The starting design is a 73-residue minibinder that lays its fourth strand alongside a strand of its target, a ribbon-helix-helix domain-containing protein from Alphaproteobacteria, and rests its helix against the target's helices.

Target sequence: MTIAGHTTSISLEPIFWHALEDQARTAALPLSALVARIDAERIREADPPNLASAIRCWLLARVSQRDECLTLPTVPGA

Starting design: MNNERRTFDYTIGGVPLRVIADGGEVSATLEHGDRSMELTMKAAIKSEAELERAVRMFIRIAEEWAAEIRAAD

Structure prediction before any mutation:
């Protein structure tokens, strides 16, 4: 019989760990709650990435959204 | 730092936390019942200050997660 409980494994580089902590602090959320939200978004995808990858992608999108003048997703040459 | 494996054991909100510093990586494991969380900082840790910062961050995460486990259960 295989015991299958809740196991979460997150392996990230320091810059991502610090960014994740900062985002949780900014949102006034426990880091575990922020991770749970990212995980919930991740599993809705047809081919979900692993959780660490989802976190890195989420952080990048978050930074891009806050600094839209630093991203070029909407207007070429803007 | 002499690259030896170092193990730190804590109890956070009644939940055991084990932090292992080895090979320049720092990992933390929380276990409560059949739930577990494993956190890894993938980087060469070159100083005691960097190690201590990593450990402190994982302790904070563990405190938050332990509280979430008990509130959810």

Binder residues Ser36, Glu38, Thr40 and Lys42 form backbone hydrogen bonds along target His6, Thr8, Ile10 and Leu12, while Leu39, Met41, Met57, Phe58 and Ile61 surround target Trp17. Below, residues belong to the binder unless marked as the target's. All structures and binding outcomes here are predictions, with no measurements behind them.

Problem: Does binding survive tyrosine in place of Met41 and phenylalanine in place of Ile61 intact?

Solution: Yes, and predicted binding improves, making this the running best. On the strand, Tyr41 still touches target Pro14 and Trp17. On the helix, Phe61 keeps target Leu31 but trades Trp17 for Ser32 and Val35. The rings may fill these surfaces better, though neither is tested alone.

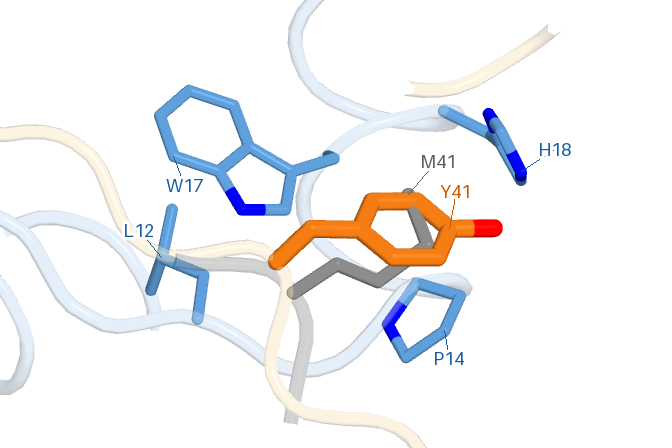
Tyrosine (orange) in place of Met41 (gray), with target Pro14, Trp17 and His18 (blue). Throughout, dashed lines are the polar contacts of just the one model drawn; only those that persist from model to model count as bonds in the text.

Problem: If glutamate in place of Ala43 and arginine in place of Glu64 were the only differences from the running best, would binding remain the same?

Solution: No, it is predicted to decrease. Loop position 43 shifts from target Pro14 to Glu13, pairing like charges, and helix position 64 loses its hydrogen bonds to the backbone of target Leu31 and Ser32. Either could be costly.

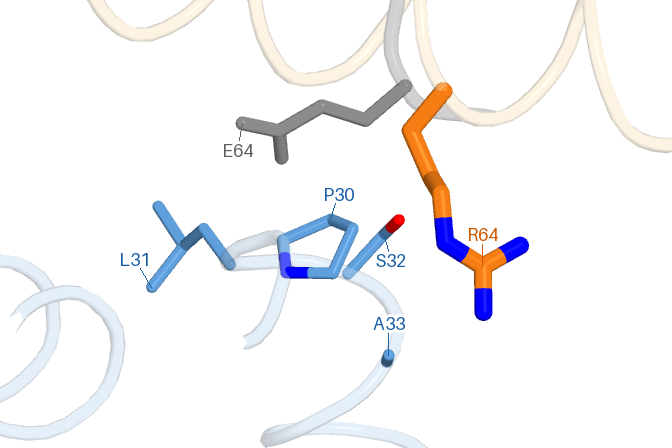
Arginine in place of Glu64, with target Pro30 through Ala33.

Problem: State whether glutamate in place of Asp34, with serine in place of Glu68, is favourable or unfavourable for binding.

Solution: Neither; the prediction looks neutral. Loop position 34 leaves target Gly5 and just brushes His6, while helix position 68 loses a faint contact with target Ser32. Neither old contact seems important.

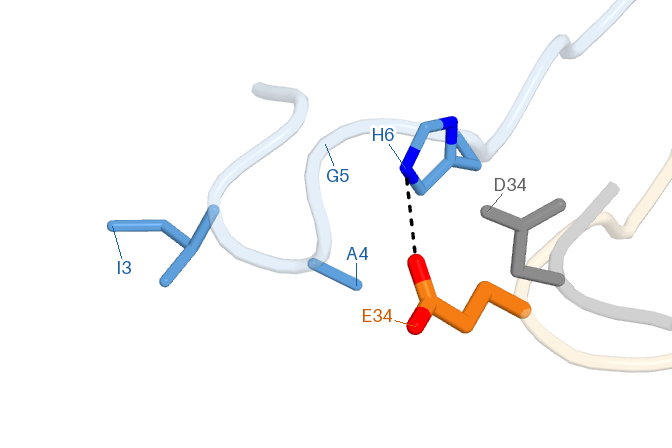
Glutamate in place of Asp34, with target Gly5 and His6.

Problem: Where does a candidate with glutamate in place of Asp34, methionine in place of Leu39, tyrosine in place of Arg53 and proline in place of Phe61 stand relative to the running best?

Solution: Far behind in predicted binding. Position 39 loses target Ile10, and position 61 loses target Ser32 and Val35. Proline may also distort the helix, since it cannot donate a backbone hydrogen bond.

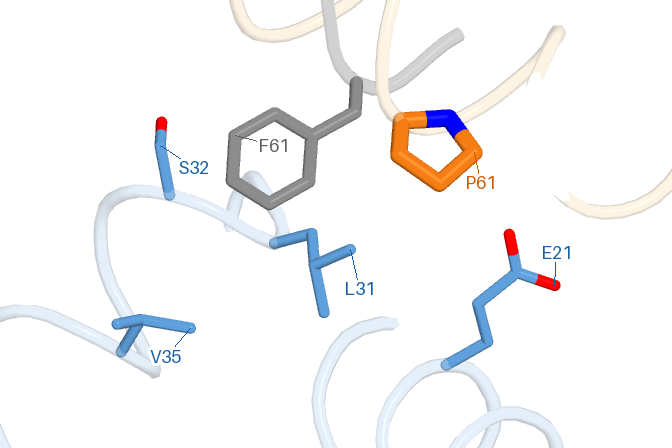
Proline in place of Phe61, with target Leu31, Ser32 and Val35.

Problem: Does a candidate with lysine in place of Gly24 and arginine in place of Glu68 outperform the running best?

Solution: Yes, it is predicted to bind better, and both substitutions carry forward. Where glutamate only grazes target Ser32, Arg68 rests against it and forms hydrogen bonds, including to its backbone. Loop position 24 has no lasting target contact either way, so arginine seems the likelier contributor.

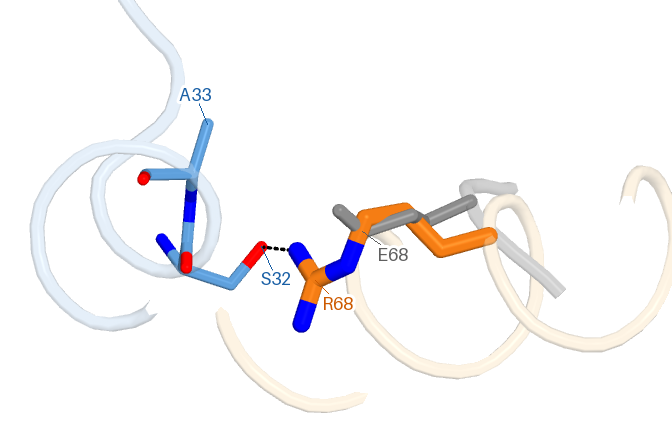
Arginine in place of Glu68, with target Ser32 and Ala33.

Problem: Does binding survive glutamine in place of Ser36 and arginine in place of Lys42 intact?

Solution: Yes, predicted binding is about the same, and the running best stays. Both positions keep their backbone hydrogen bonds, and Arg42 preserves the salt bridge to target Glu13, which may explain the tolerance.

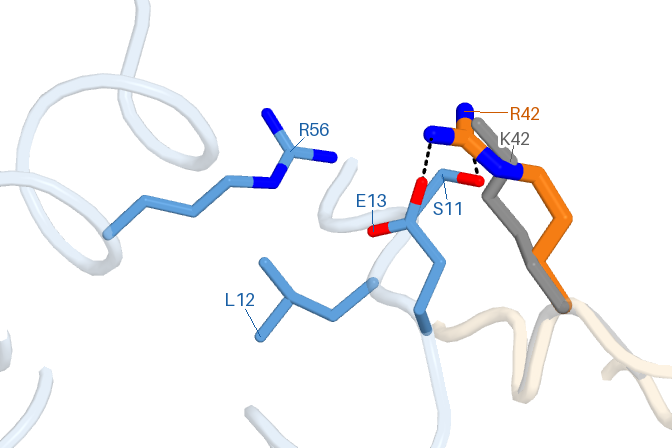
Arginine in place of Lys42, with target Ser11, Leu12 and Glu13.

Problem: With histidine in place of Glu38, alanine in place of Tyr41, proline in place of Lys42 and aspartate in place of Arg68, would binding remain the same?

Solution: No, it is predicted to fall sharply. The small Ala41 no longer reaches target Trp17 or His18. Pro42 loses the backbone bond to target Leu12 and the salt bridge, and Asp68 loses the hydrogen bonds to target Ser32. These losses probably add up.

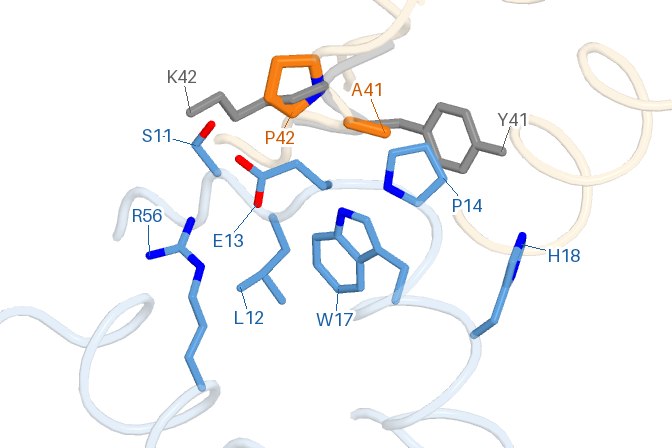
Proline in place of Lys42 and alanine in place of Tyr41, with target Leu12, Pro14 and Trp17.

Problem: State whether arginine in place of Leu39, with glutamate in place of Arg68, is favourable or unfavourable for binding.

Solution: Strongly unfavourable in the prediction. The binder cannot be placed reliably, so its new contacts are unknown. Leu39 lies against target Ile10 and Trp17, a nonpolar patch likely to resist a charge, and glutamate lacks arginine's hydrogen-bond donors for target Ser32.

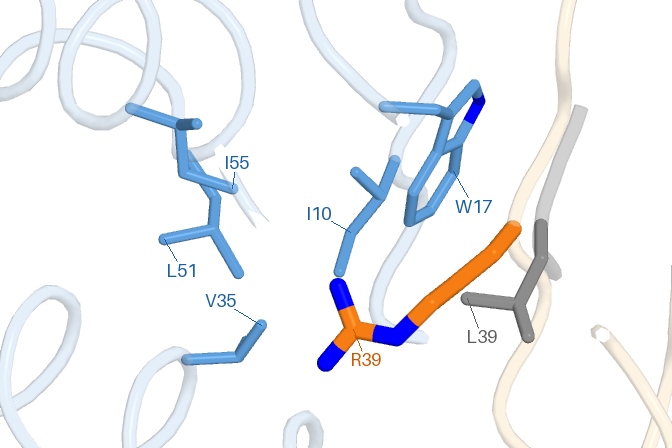
Arginine in place of Leu39, overlaid on the earlier design's pose, with target Ile10 and Trp17.

Problem: Where does a candidate with lysine in place of Arg35, leucine in place of Glu38, methionine in place of Leu39 and arginine in place of Glu64 stand?

Solution: About level in predicted binding with the running best, which stays. Leu38 retains the strand pairing, and Met39 keeps target Trp17 while losing Ile10. Positions 64 and 68 lose hydrogen bonds, and the contacts do not explain why this costs so little.

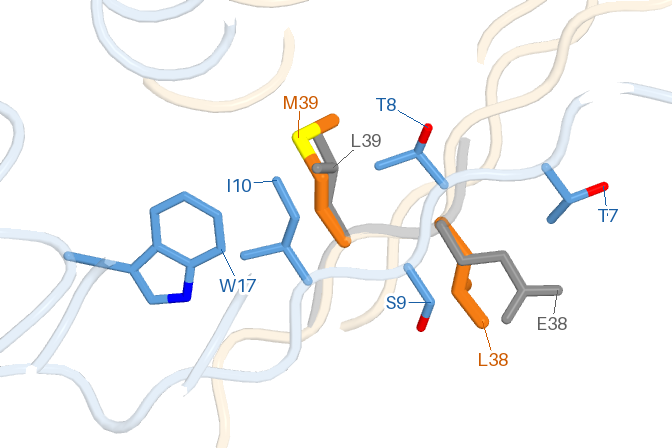
Leucine in place of Glu38 and methionine in place of Leu39, with target Ser9, Ile10 and Trp17.

Problem: Does a candidate with glutamate in place of Ser36, methionine in place of Thr40, aspartate in place of Tyr41 and threonine in place of Phe61 outperform the running best?

Solution: No, it is predicted to underperform badly, and its placement is uncertain. Swapping two rings for small polar groups plausibly removes packing around target Trp17 and Leu31, though the other substitutions may contribute.

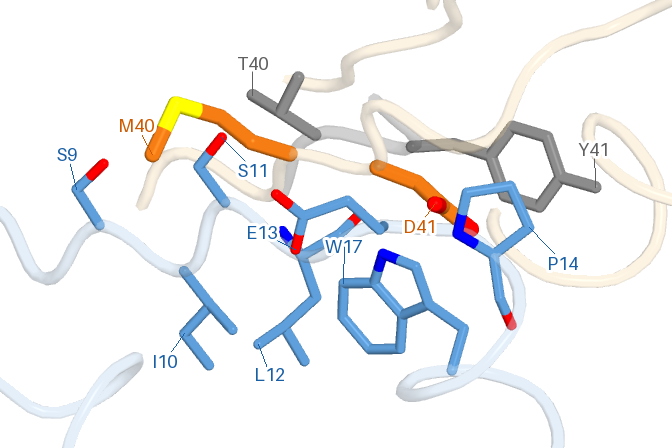
Methionine in place of Thr40 and aspartate in place of Tyr41, overlaid on the earlier design's pose, with target Ser11, Pro14 and Trp17.

Problem: Does binding survive leucine in place of Thr40, isoleucine in place of Tyr41, phenylalanine in place of Ala43 and histidine in place of Met57 intact?

Solution: No, predicted binding weakens greatly, and no dependable bound arrangement emerges. All four original residues contact target Pro14 or Trp17, so reshaping them together may spoil the fit.

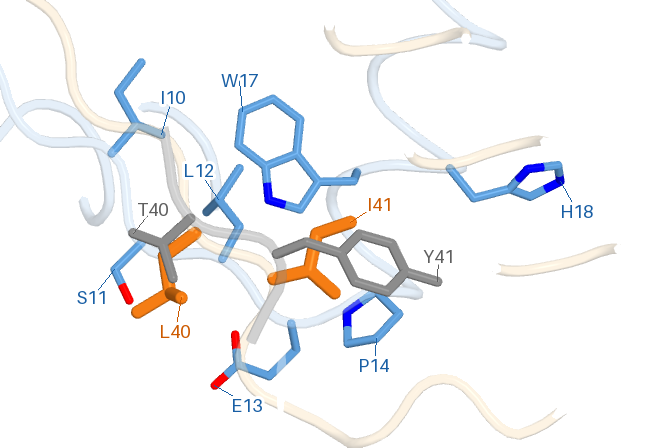
Leucine in place of Thr40 and isoleucine in place of Tyr41, with target Ser11, Pro14 and Trp17.

Problem: With asparagine in place of Met1, arginine in place of Glu4, histidine in place of Glu38 and asparagine in place of Lys42, would binding remain the same?

Solution: No, it is predicted to increase, and all four substitutions join the running best. Positions 1 and 4 make no persistent target contact, and His38 keeps glutamate's contacts. Asn42 retains the backbone bond to target Leu12 but gives up lysine's packing, its salt bridge to target Glu13 and its like charge near target Arg56. Relieving that repulsion may help, but the contacts do not settle the cause.

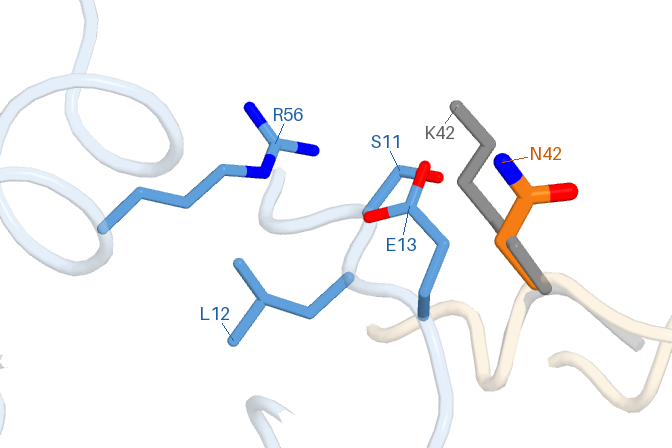
Asparagine in place of Lys42, with target Leu12, Glu13 and Arg56.

Problem: State whether proline in place of Asn42, with aspartate in place of Arg68, is favourable or unfavourable for binding.

Solution: Strongly unfavourable, as modelled. Pro42 touches target Leu12 and Glu13 but loses the backbone bond, probably loosening the end of the strand pairing. Position 68 also exchanges its current contact, target Ala33, for a glancing one with Ser32.

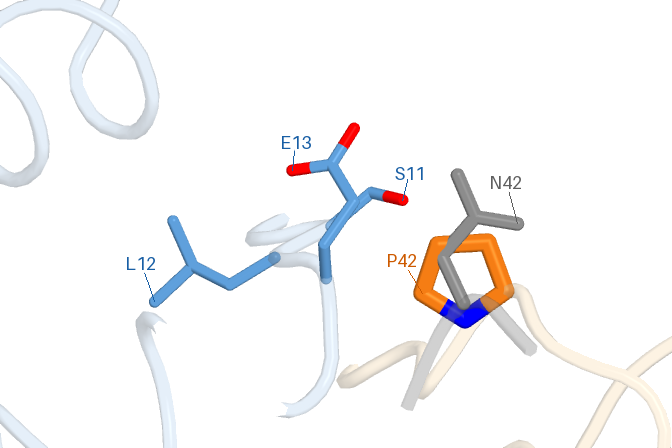
Proline in place of Asn42, with target Ser11, Leu12 and Glu13.

Problem: Where does a candidate with serine in place of Asp34 and glutamine in place of Asp73 stand?

Solution: Level with the running best in predicted binding, so neither is kept. Ser34 turns a faint contact with target His6 into a backbone hydrogen bond without evident benefit, while position 73 stays out of the interface.

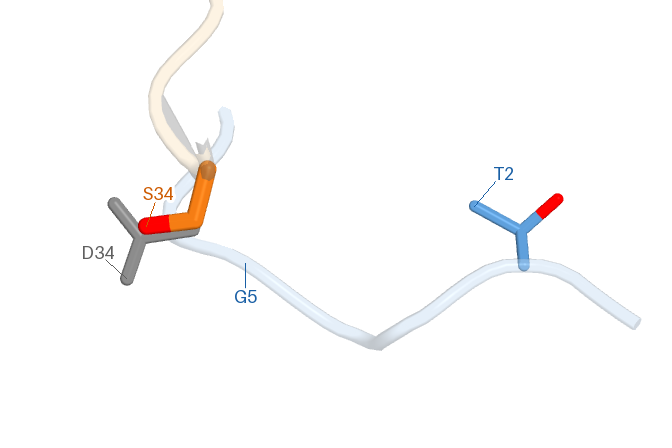
Serine in place of Asp34, with target Thr2 and Gly5.

Problem: Does a candidate with alanine in place of Thr29 and serine in place of Asp34 outperform the running best?

Solution: No, they are predicted to perform alike, and the running best stays. Position 29, on the third strand, does not engage the target. Ser34 again bonds to target His6, suggesting that extending the pairing here adds little.

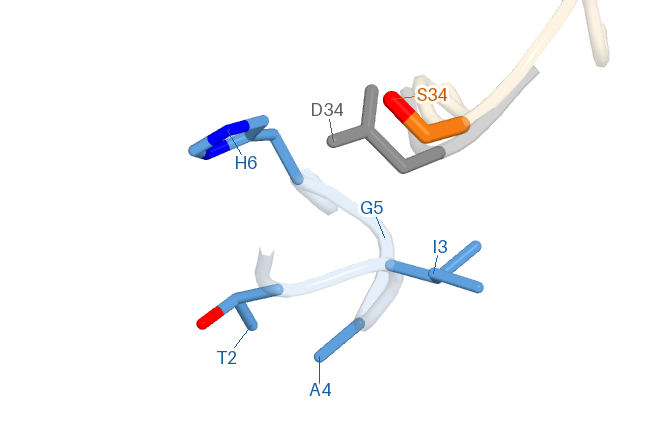
Serine in place of Asp34, with target Thr2 through His6.

Problem: Does binding survive glutamine in place of Ser36 and valine in place of Tyr41 intact?

Solution: No, predicted binding weakens. Gln36 loses a hydrogen bond to target Thr7. Val41 still touches target Pro14 and Trp17, but binder Phe58 loses that tryptophan. Since Gln36 is tolerated in an earlier candidate, the smaller valine is the likelier cause.

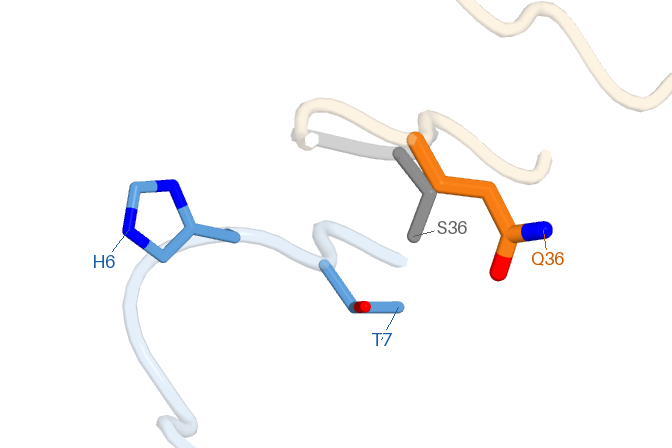
Glutamine in place of Ser36, with target His6 and Thr7.

Problem: If lysine in place of Asn42 and phenylalanine in place of Glu64 were the only differences, would binding remain the same?

Solution: No, it is predicted to decrease. Lys42 restores both the salt bridge to target Glu13 and the like charge near target Arg56. Phe64 touches target Pro30 and Ser32 but lacks glutamate's hydrogen bonds. Either substitution could be responsible.

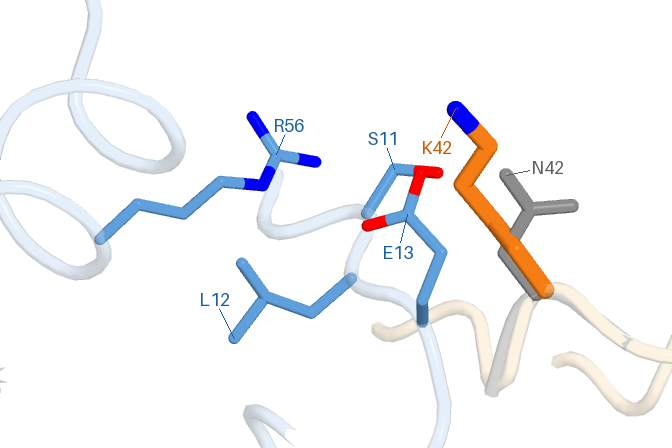
Lysine in place of Asn42, with target Glu13 and Arg56.

The best design overall carries Asn1, Arg4, Lys24, His38, Tyr41, Asn42, Phe61 and Arg68. It is predicted to bind far better than the start, with a confidently modelled interface.

Final design: NNNRRRTFDYTIGGVPLRVIADGKEVSATLEHGDRSMHLTYNAAIKSEAELERAVRMFIRFAEEWAARIRAAD

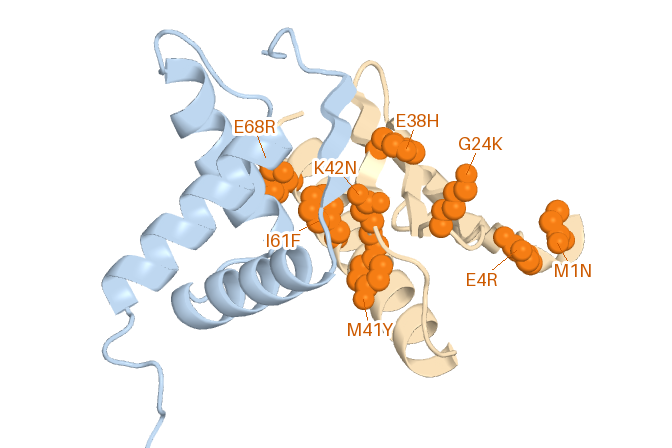
The final complex, with the target pale blue, the binder pale orange and side chains changed from the start as orange spheres.

The predictions favour a binder strand paired through positions 36, 38, 40 and 42 with target His6 to Leu12. Side chains can vary at 36 and 38, and neutral asparagine appears to suit 42. Around target Trp17 and Leu31, they favour nonpolar residues at 39, 57 and 58 and aromatic rings at 41 and 61. Polar helix contacts complete the preferred interface: Arg53 with target His18, Arg60 with target Glu21, and Glu64 and Arg68 around target Ser32 and Ala33. Although every candidate combines substitutions, the predictions argue against proline at 42 or 61, a charge at 39, smaller side chains at 41 and probably acidic ones at 68.